Side-chain substitutions in a minibinder against PAS

A phenylalanine on a target helix lay at the heart of the binding site, with nonpolar neighbors beside it and a sheet bearing both nonpolar and charged side chains nearby. The target was PAS from Burkholderiales, possibly one domain of a larger protein, and the binder was a 65-residue minibinder that met it with two helices.

Target sequence: MDNTARKLAEQSLREQQARFRAVFELTSEGMALLDGDLRCESVNAALAALTGCDADALLGSGFAERFADIGARLRKMTRARPRARFDAELPRADGSGLAVTVRATLERSEDGASYYALAMCAG

Starting binder sequence: PSKEEQIAGLVAAVNKLFPEILALIKEAAENPGDGKLQDSLSDQRNLKITEFDVDLRQLKKKKNQ

The predicted pose of the binder on its target:
Amino acid sequence: MDNTARKLAEQSLREQQARFRAVFELTSEGMALLDGDLRCESVNAALAALTGCDADALLGSGFAERFADIGARLRKMTRARPRARFDAELPRADGSGLAVTVRATLERSEDGASYYALAMCAG
Amino acid sequence: PSKEEQIAGLVAAVNKLFPEILALIKEAAENPGDGKLQDSLSDQRNLKITEFDVDLRQLKKKKNQ
């Protein structure tokens, strides 16, 4: 890849990452982005508020363990059925449960890796 | 396609996704009392946010090659 194409890609990446963060935080629903192993790669502030957890505590390998019912439902999704909507009880950091509606989308990248996008809100 | 062409395609794709997502957020904000519309707009927004994330990951990967 020549130097001009590399510079264009670098500039565009910085701009689009900022735009992505902006829209991800603009949604009023709690959102998480998970990899194919259900490891949480991103959370927005609304999801942290719903759980009562710091965003950093939600990142990484603990999502399916912390939210086992939601994780089990996500594992049943397939490329033939890439959308799910279900009700769940979200365990909060203070020990209480919060009734949420979860919407999930399974997506596949060009290289075959799978990702999940979750949105949830109270009710 | 060449790596340059692949990068250009990803840049074009993410450039289109951003205004589309903003339009969905705006329409949802303009119609707060319509629950079926809210559900549909939320589904569409989430799909496009997922596409945006995936395309950005691919662009980052190709930049580093």

All structures and binding effects described here were calculated, and only experiments could confirm them. Each mutant was compared with the parent sequence, meaning the best design up to that point. Mutations were always in the binder.

1. Mutating asparagine 46 to phenylalanine made predicted affinity fall sharply. On the binder's second helix, Asn46 had only grazed Met31, Arg103 and Ala119 of the target's sheet. The mutant could not be placed reliably on the target, so no new contacts explained the loss, and the parent sequence stood.

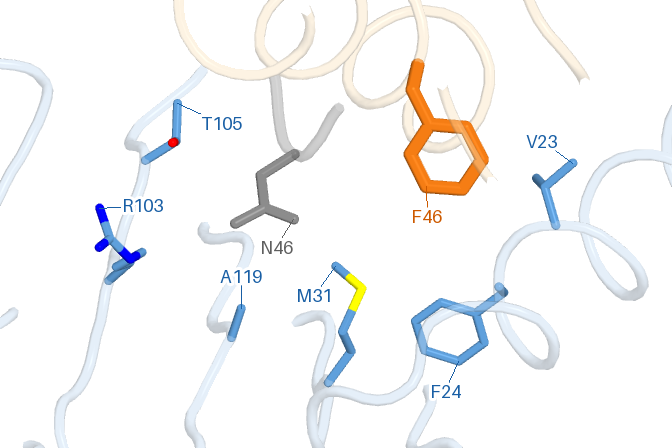
Asparagine 46 (gray) to phenylalanine (orange), overlaid on the parent's pose, with target residues including Met31, Arg103 and Ala119 in blue. Dashes in these pictures mark polar contacts in a single prediction; the text follows the consensus of the predictions, so the two can differ.

2. Changing lysine 63 to asparagine was predicted to boost binding. Near the end of the second helix, Lys63 had rested against the target's Ala9, Glu10 and Leu13, which Asn63 only skimmed. Binder Thr50 gained contact with target Ala117, although the contacts did not clearly explain the improvement. This mutant became the parent sequence.

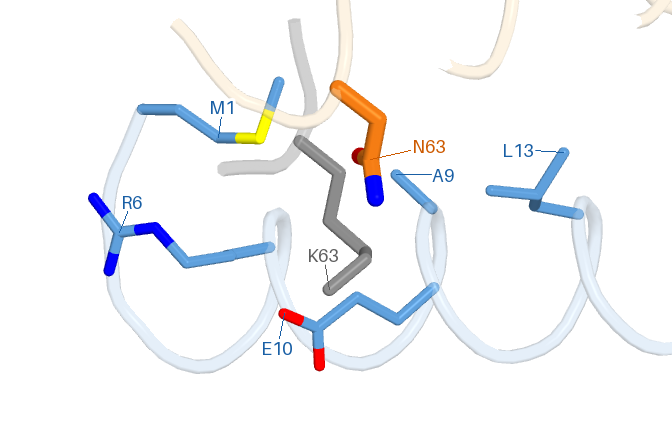
Lysine 63 to asparagine, with target Arg6, Ala9, Glu10 and Leu13.

3. With alanine 28 to lysine, predicted affinity fell steeply. Ala28, on the first helix, had made no lasting target contact, and the mutant gave no dependable complex. The cause remained unclear, and alanine was kept.

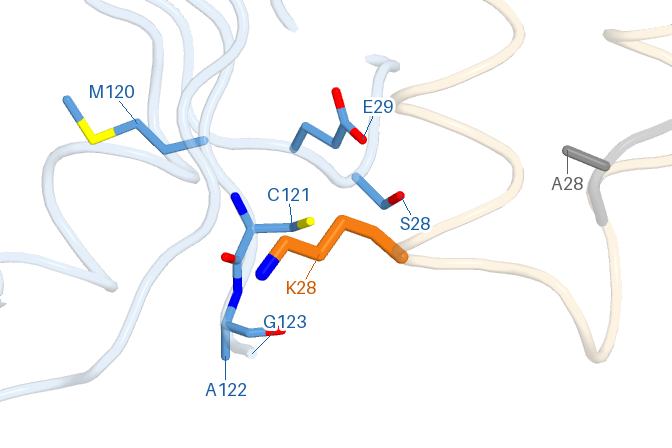
Alanine 28 to lysine, overlaid on the parent's pose near target Ser28, Glu29 and Cys121.

4. Asparagine 46 to phenylalanine, now made alongside Asn63, was predicted to diminish binding greatly. In this parent, Asn46 hydrogen-bonded to the target's Glu29, which a phenylalanine side chain cannot do. The mutant's position was too uncertain to show what the ring did instead, and it was set aside.

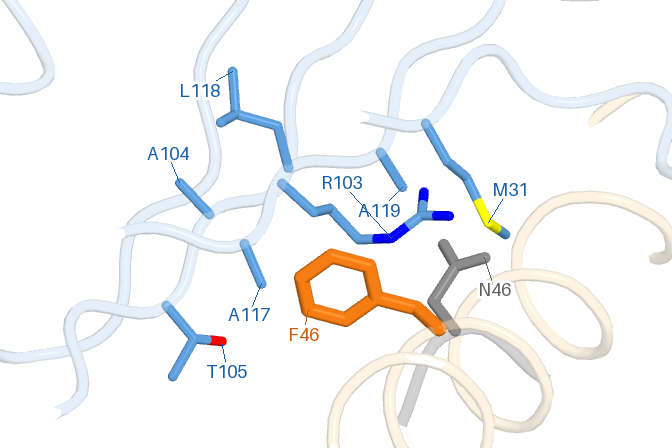
Asparagine 46 to phenylalanine, with target Met31, Arg103, Thr105 and Ala119.

5. Converting aspartate 53 to asparagine left predicted affinity about the same. Both side chains lay against the target's Phe20 and Leu33 from the second helix, suggesting that the charge mattered little there. Binder Asp39 gained a salt bridge to target Arg85, while binder Asn46 lost its hydrogen bond. The parent sequence was retained.

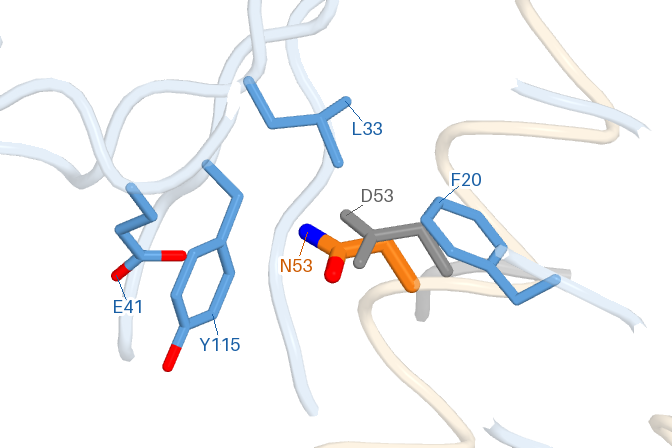
Aspartate 53 to asparagine, with target Phe20, Leu33, Glu41 and Tyr115.

6. The mutation of phenylalanine 18 to asparagine brought a large fall in predicted affinity. This first-helix ring had covered the target's Arg19 and Val23. Asn18 touched target Arg19 and Phe20 and hydrogen-bonded to Gln16, but no longer reached Val23. The new polar bonds apparently could not replace the nonpolar packing, so Phe18 stayed.

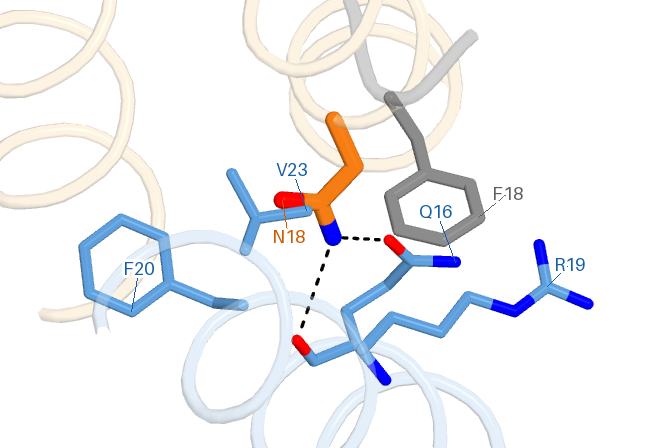
Phenylalanine 18 to asparagine, with target Gln16, Arg19, Phe20 and Val23.

7. Changing leucine 47 to tyrosine was predicted to diminish binding severely. Leu47, on the second helix, had just brushed the target's Arg83. The larger ring may have lacked room, but no trustworthy complex emerged to show this. The mutation was dropped.

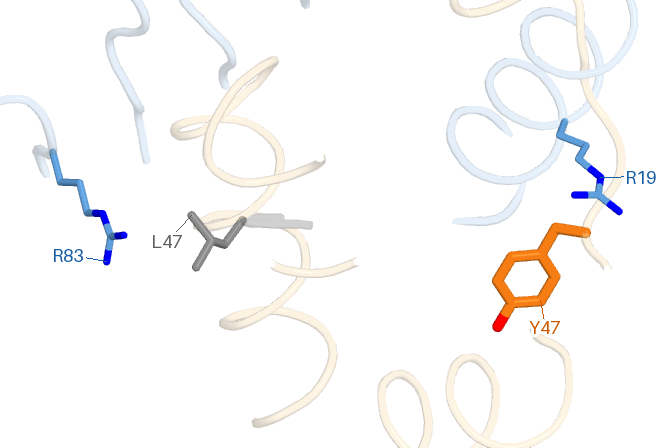
Leucine 47 to tyrosine, overlaid on the parent's pose with target Arg19 and Arg83.

8. On mutating arginine 45 to isoleucine, predicted affinity rose. From the second helix, Arg45 had formed a hydrogen bond to Thr27 and a salt bridge to Glu29 in a target loop. Ile45 gave up both and only lightly met Thr27. However, binder Asn46 settled against target Ala119, and binder Ile49 against target Val23 and Thr27. Removing the long arginine may have let the helix sit closer. Ile45 joined the parent sequence.

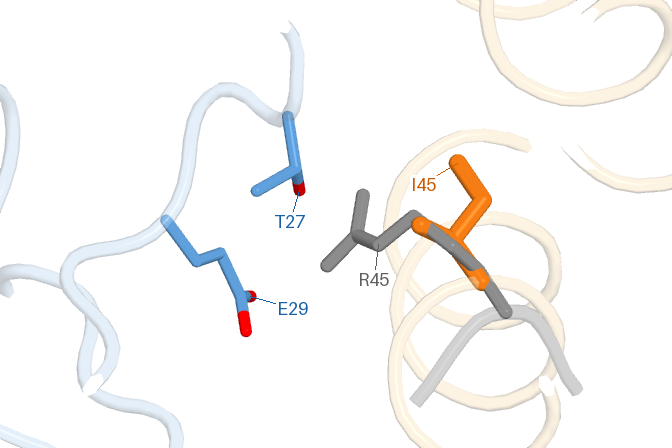
Arginine 45 to isoleucine, with target Thr27 and Glu29.

9. Asparagine 46 to phenylalanine, made in the parent carrying Ile45 and Asn63, was predicted to boost binding. Asn46 had bonded to target Glu29 and touched Ala119, whereas the ring spread across the sheet at Met31, Arg103, Ala104, Thr105, Ala117, Leu118 and Ala119. Binder Asp39, Asp53 and Arg57 gained hydrogen bonds to target Arg103, Tyr115 and Ser109, respectively. This mutant differed from the fourth only at position 45, so the ring's benefit depended on its neighbor, perhaps because arginine had kept it from seating. Phe46 was carried forward.

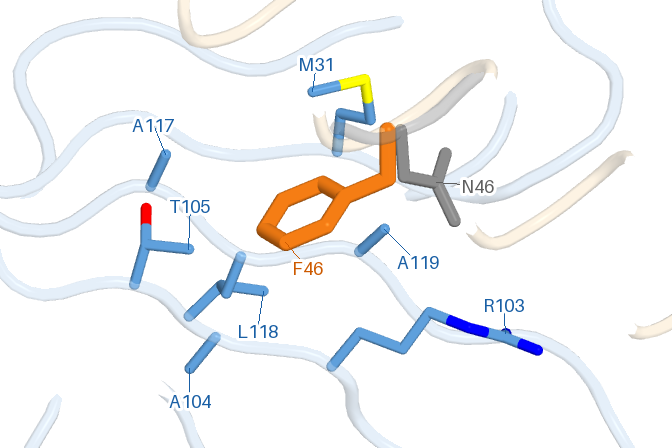
Asparagine 46 to phenylalanine, with target Met31, Arg103 to Thr105, and Ala117 to Ala119.

10. With leucine 56 to phenylalanine, predicted affinity fell. Leu56, on the second helix, had fitted against the target's Gln16, Gln17 and Phe20. The ring kept the glutamines but exchanged Phe20 for Leu13, and binder Arg57 lost its hold on target Ser109 and Glu110. Leucine seemed the better shape and was retained.

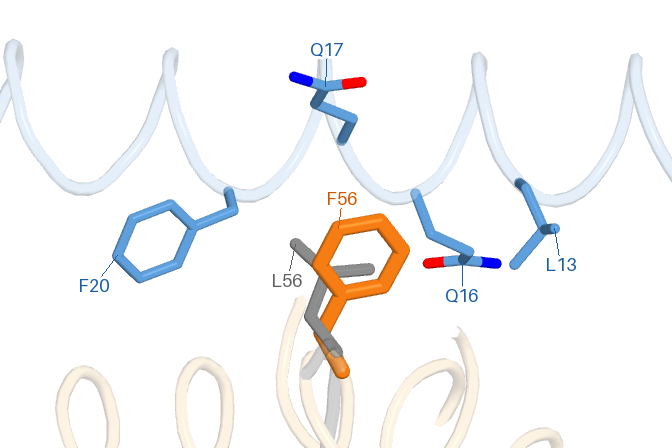
Leucine 56 to phenylalanine, with target Leu13, Gln16, Gln17 and Phe20.

11. Mutating valine 54 to tryptophan was predicted to diminish binding greatly. Val54 had leaned from the second helix onto the target's Glu107. The mutant found no reliable placement, possibly because the indole was too bulky to lie against the sheet, and it was discarded.

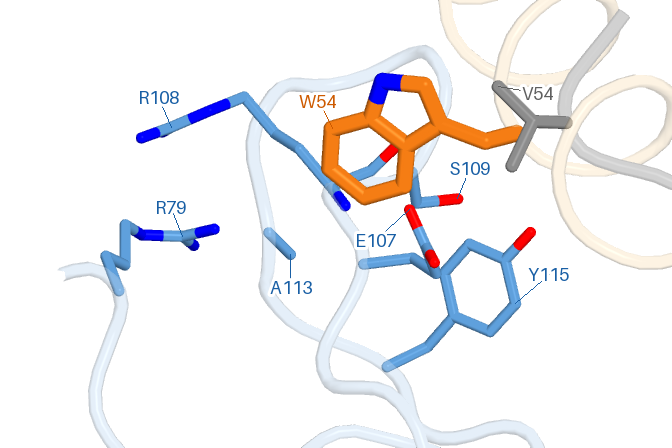
Valine 54 to tryptophan, overlaid on the parent's pose near target Glu107, Ser109 and Tyr115.

12. Changing threonine 50 to tryptophan caused predicted affinity to fall sharply. One helical turn from Val54, Thr50 had nestled against the target's Glu107 and Ala117. Crowding was again plausible, though the mutant complex was too uncertain to confirm it. Threonine remained.

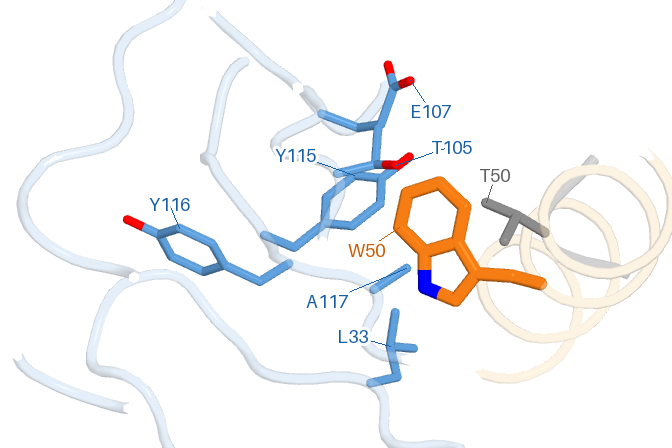
Threonine 50 to tryptophan, with target Leu33, Thr105, Glu107 and Ala117.

13. After glutamine 58 to phenylalanine, predicted affinity was essentially unchanged. Gln58, late in the second helix, had touched the target's loop residue Glu110. The ring added target Ser109, and binder Val54 reached target Tyr115, but these extra contacts brought no clear benefit. The parent sequence stood.

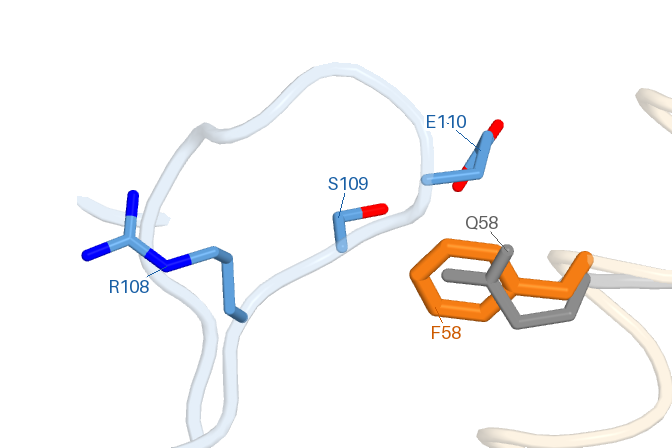
Glutamine 58 to phenylalanine, with target Arg108, Ser109 and Glu110.

14. Converting phenylalanine 18 to leucine was predicted to diminish binding. Leu18 kept the target's Arg19 but lost Val23, and binder Asp53 and Arg57 lost their hydrogen bonds to the sheet. Nonpolar character alone seemed insufficient without the ring's reach, and the mutation was not kept.

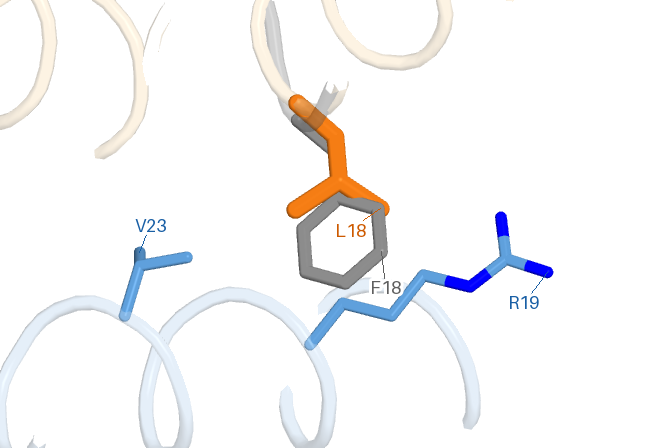
Phenylalanine 18 to leucine, with target Arg19 and Val23.

15. With phenylalanine 52 to lysine, predicted affinity fell steeply. From the second helix, Phe52 had pressed against the target's Arg19, Phe20 and Val23. The mutant yielded no credible complex, probably because a flexible, charged side chain suited this largely nonpolar patch poorly. Phe52 stayed.

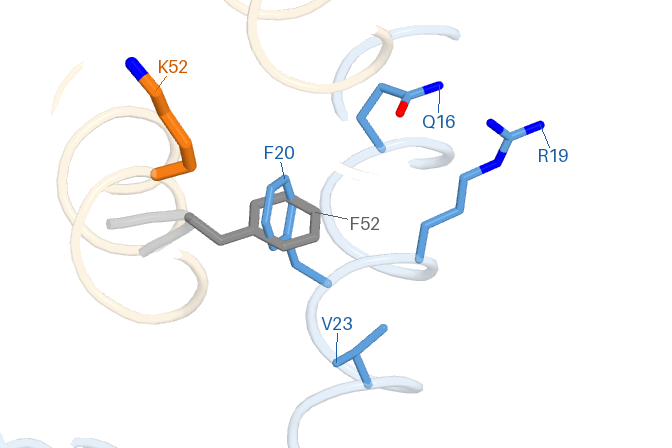
Phenylalanine 52 to lysine, with target Gln16, Arg19, Phe20 and Val23.

16. Mutating valine 11 to leucine made little difference to predicted affinity. On the first helix, the longer side chain turned a glancing contact with the target's Ser12 into a firmer one. A small polar serine presumably offered little nonpolar surface to bury, and valine was retained.

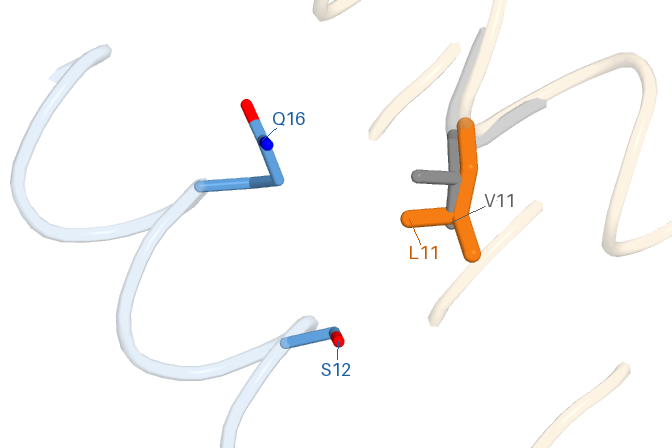
Valine 11 to leucine, with target Ser12 and Gln16.

17. Changing phenylalanine 46 to isoleucine was predicted to diminish binding. Of the broad target patch beneath the ring, Ile46 reached only Arg103 and Ala119, and binder Asp39 and Asp53 lost their hydrogen bonds. A branched side chain apparently covered the sheet less well than a flat ring, so Phe46 remained.

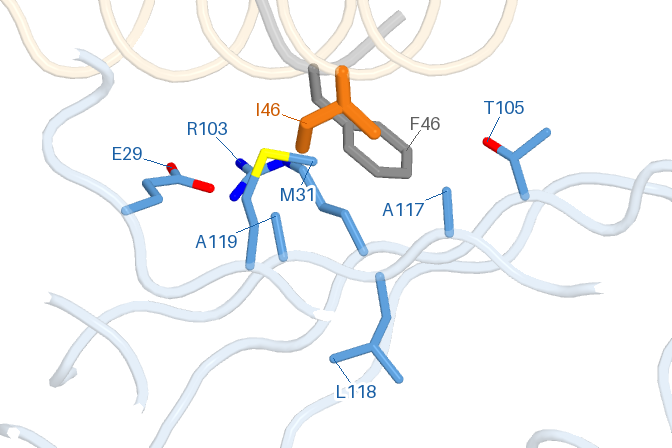
Phenylalanine 46 to isoleucine, with target Met31, Arg103, Thr105 and Ala119.

18. On mutating phenylalanine 18 to alanine, predicted affinity fell. Ala18 still touched the target's Arg19 but not Val23, and binder Asn15, Asp53 and Arg57 lost hydrogen bonds. Every replacement at position 18 had forfeited target Val23, suggesting that this contact was part of the ring's value. The parent sequence was kept.

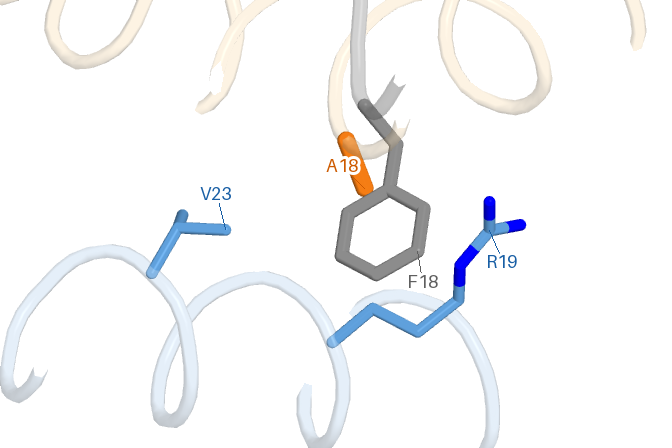
Phenylalanine 18 to alanine, with target Arg19 and Val23.

The best design was the ninth mutant, which combined lysine 63 to asparagine, arginine 45 to isoleucine and asparagine 46 to phenylalanine. Its interface was modelled with confidence, and its predicted affinity stood far above that of the starting binder.

Final binder sequence: PSKEEQIAGLVAAVNKLFPEILALIKEAAENPGDGKLQDSLSDQIFLKITEFDVDLRQLKKKNNQ

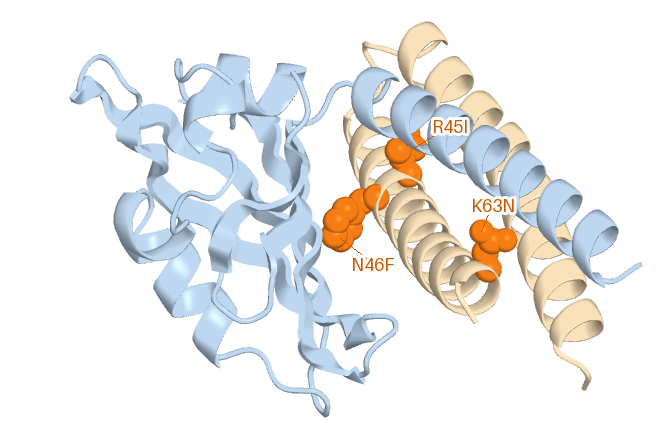
The whole final complex, with the target pale blue, the binder pale orange, and binder Ile45, Phe46 and Asn63 as orange spheres.

Against this target, the predictions favored nonpolar coverage of both the helix and the sheet. The target's helical patch of Arg19, Phe20 and Val23 was best served by phenylalanines at binder positions 18 and 52, with leucine at 56. The sheet around Met31 and Ala119 favored phenylalanine at binder position 46, provided that 45 held isoleucine rather than arginine. Binder Ile49 bridged the two surfaces, while Asp39, Asp43 and Arg57 supplied flanking salt bridges, and asparagine was preferred to lysine at 63.

The predictions also favored keeping binder positions 50 and 54 compact, and showed no gain from added bulk at 11 or 58. They argued against tryptophan at 50 or 54, tyrosine at 47, phenylalanine at 56, lysine at 28 or 52, and smaller replacements for the final design's rings at 18 and 46.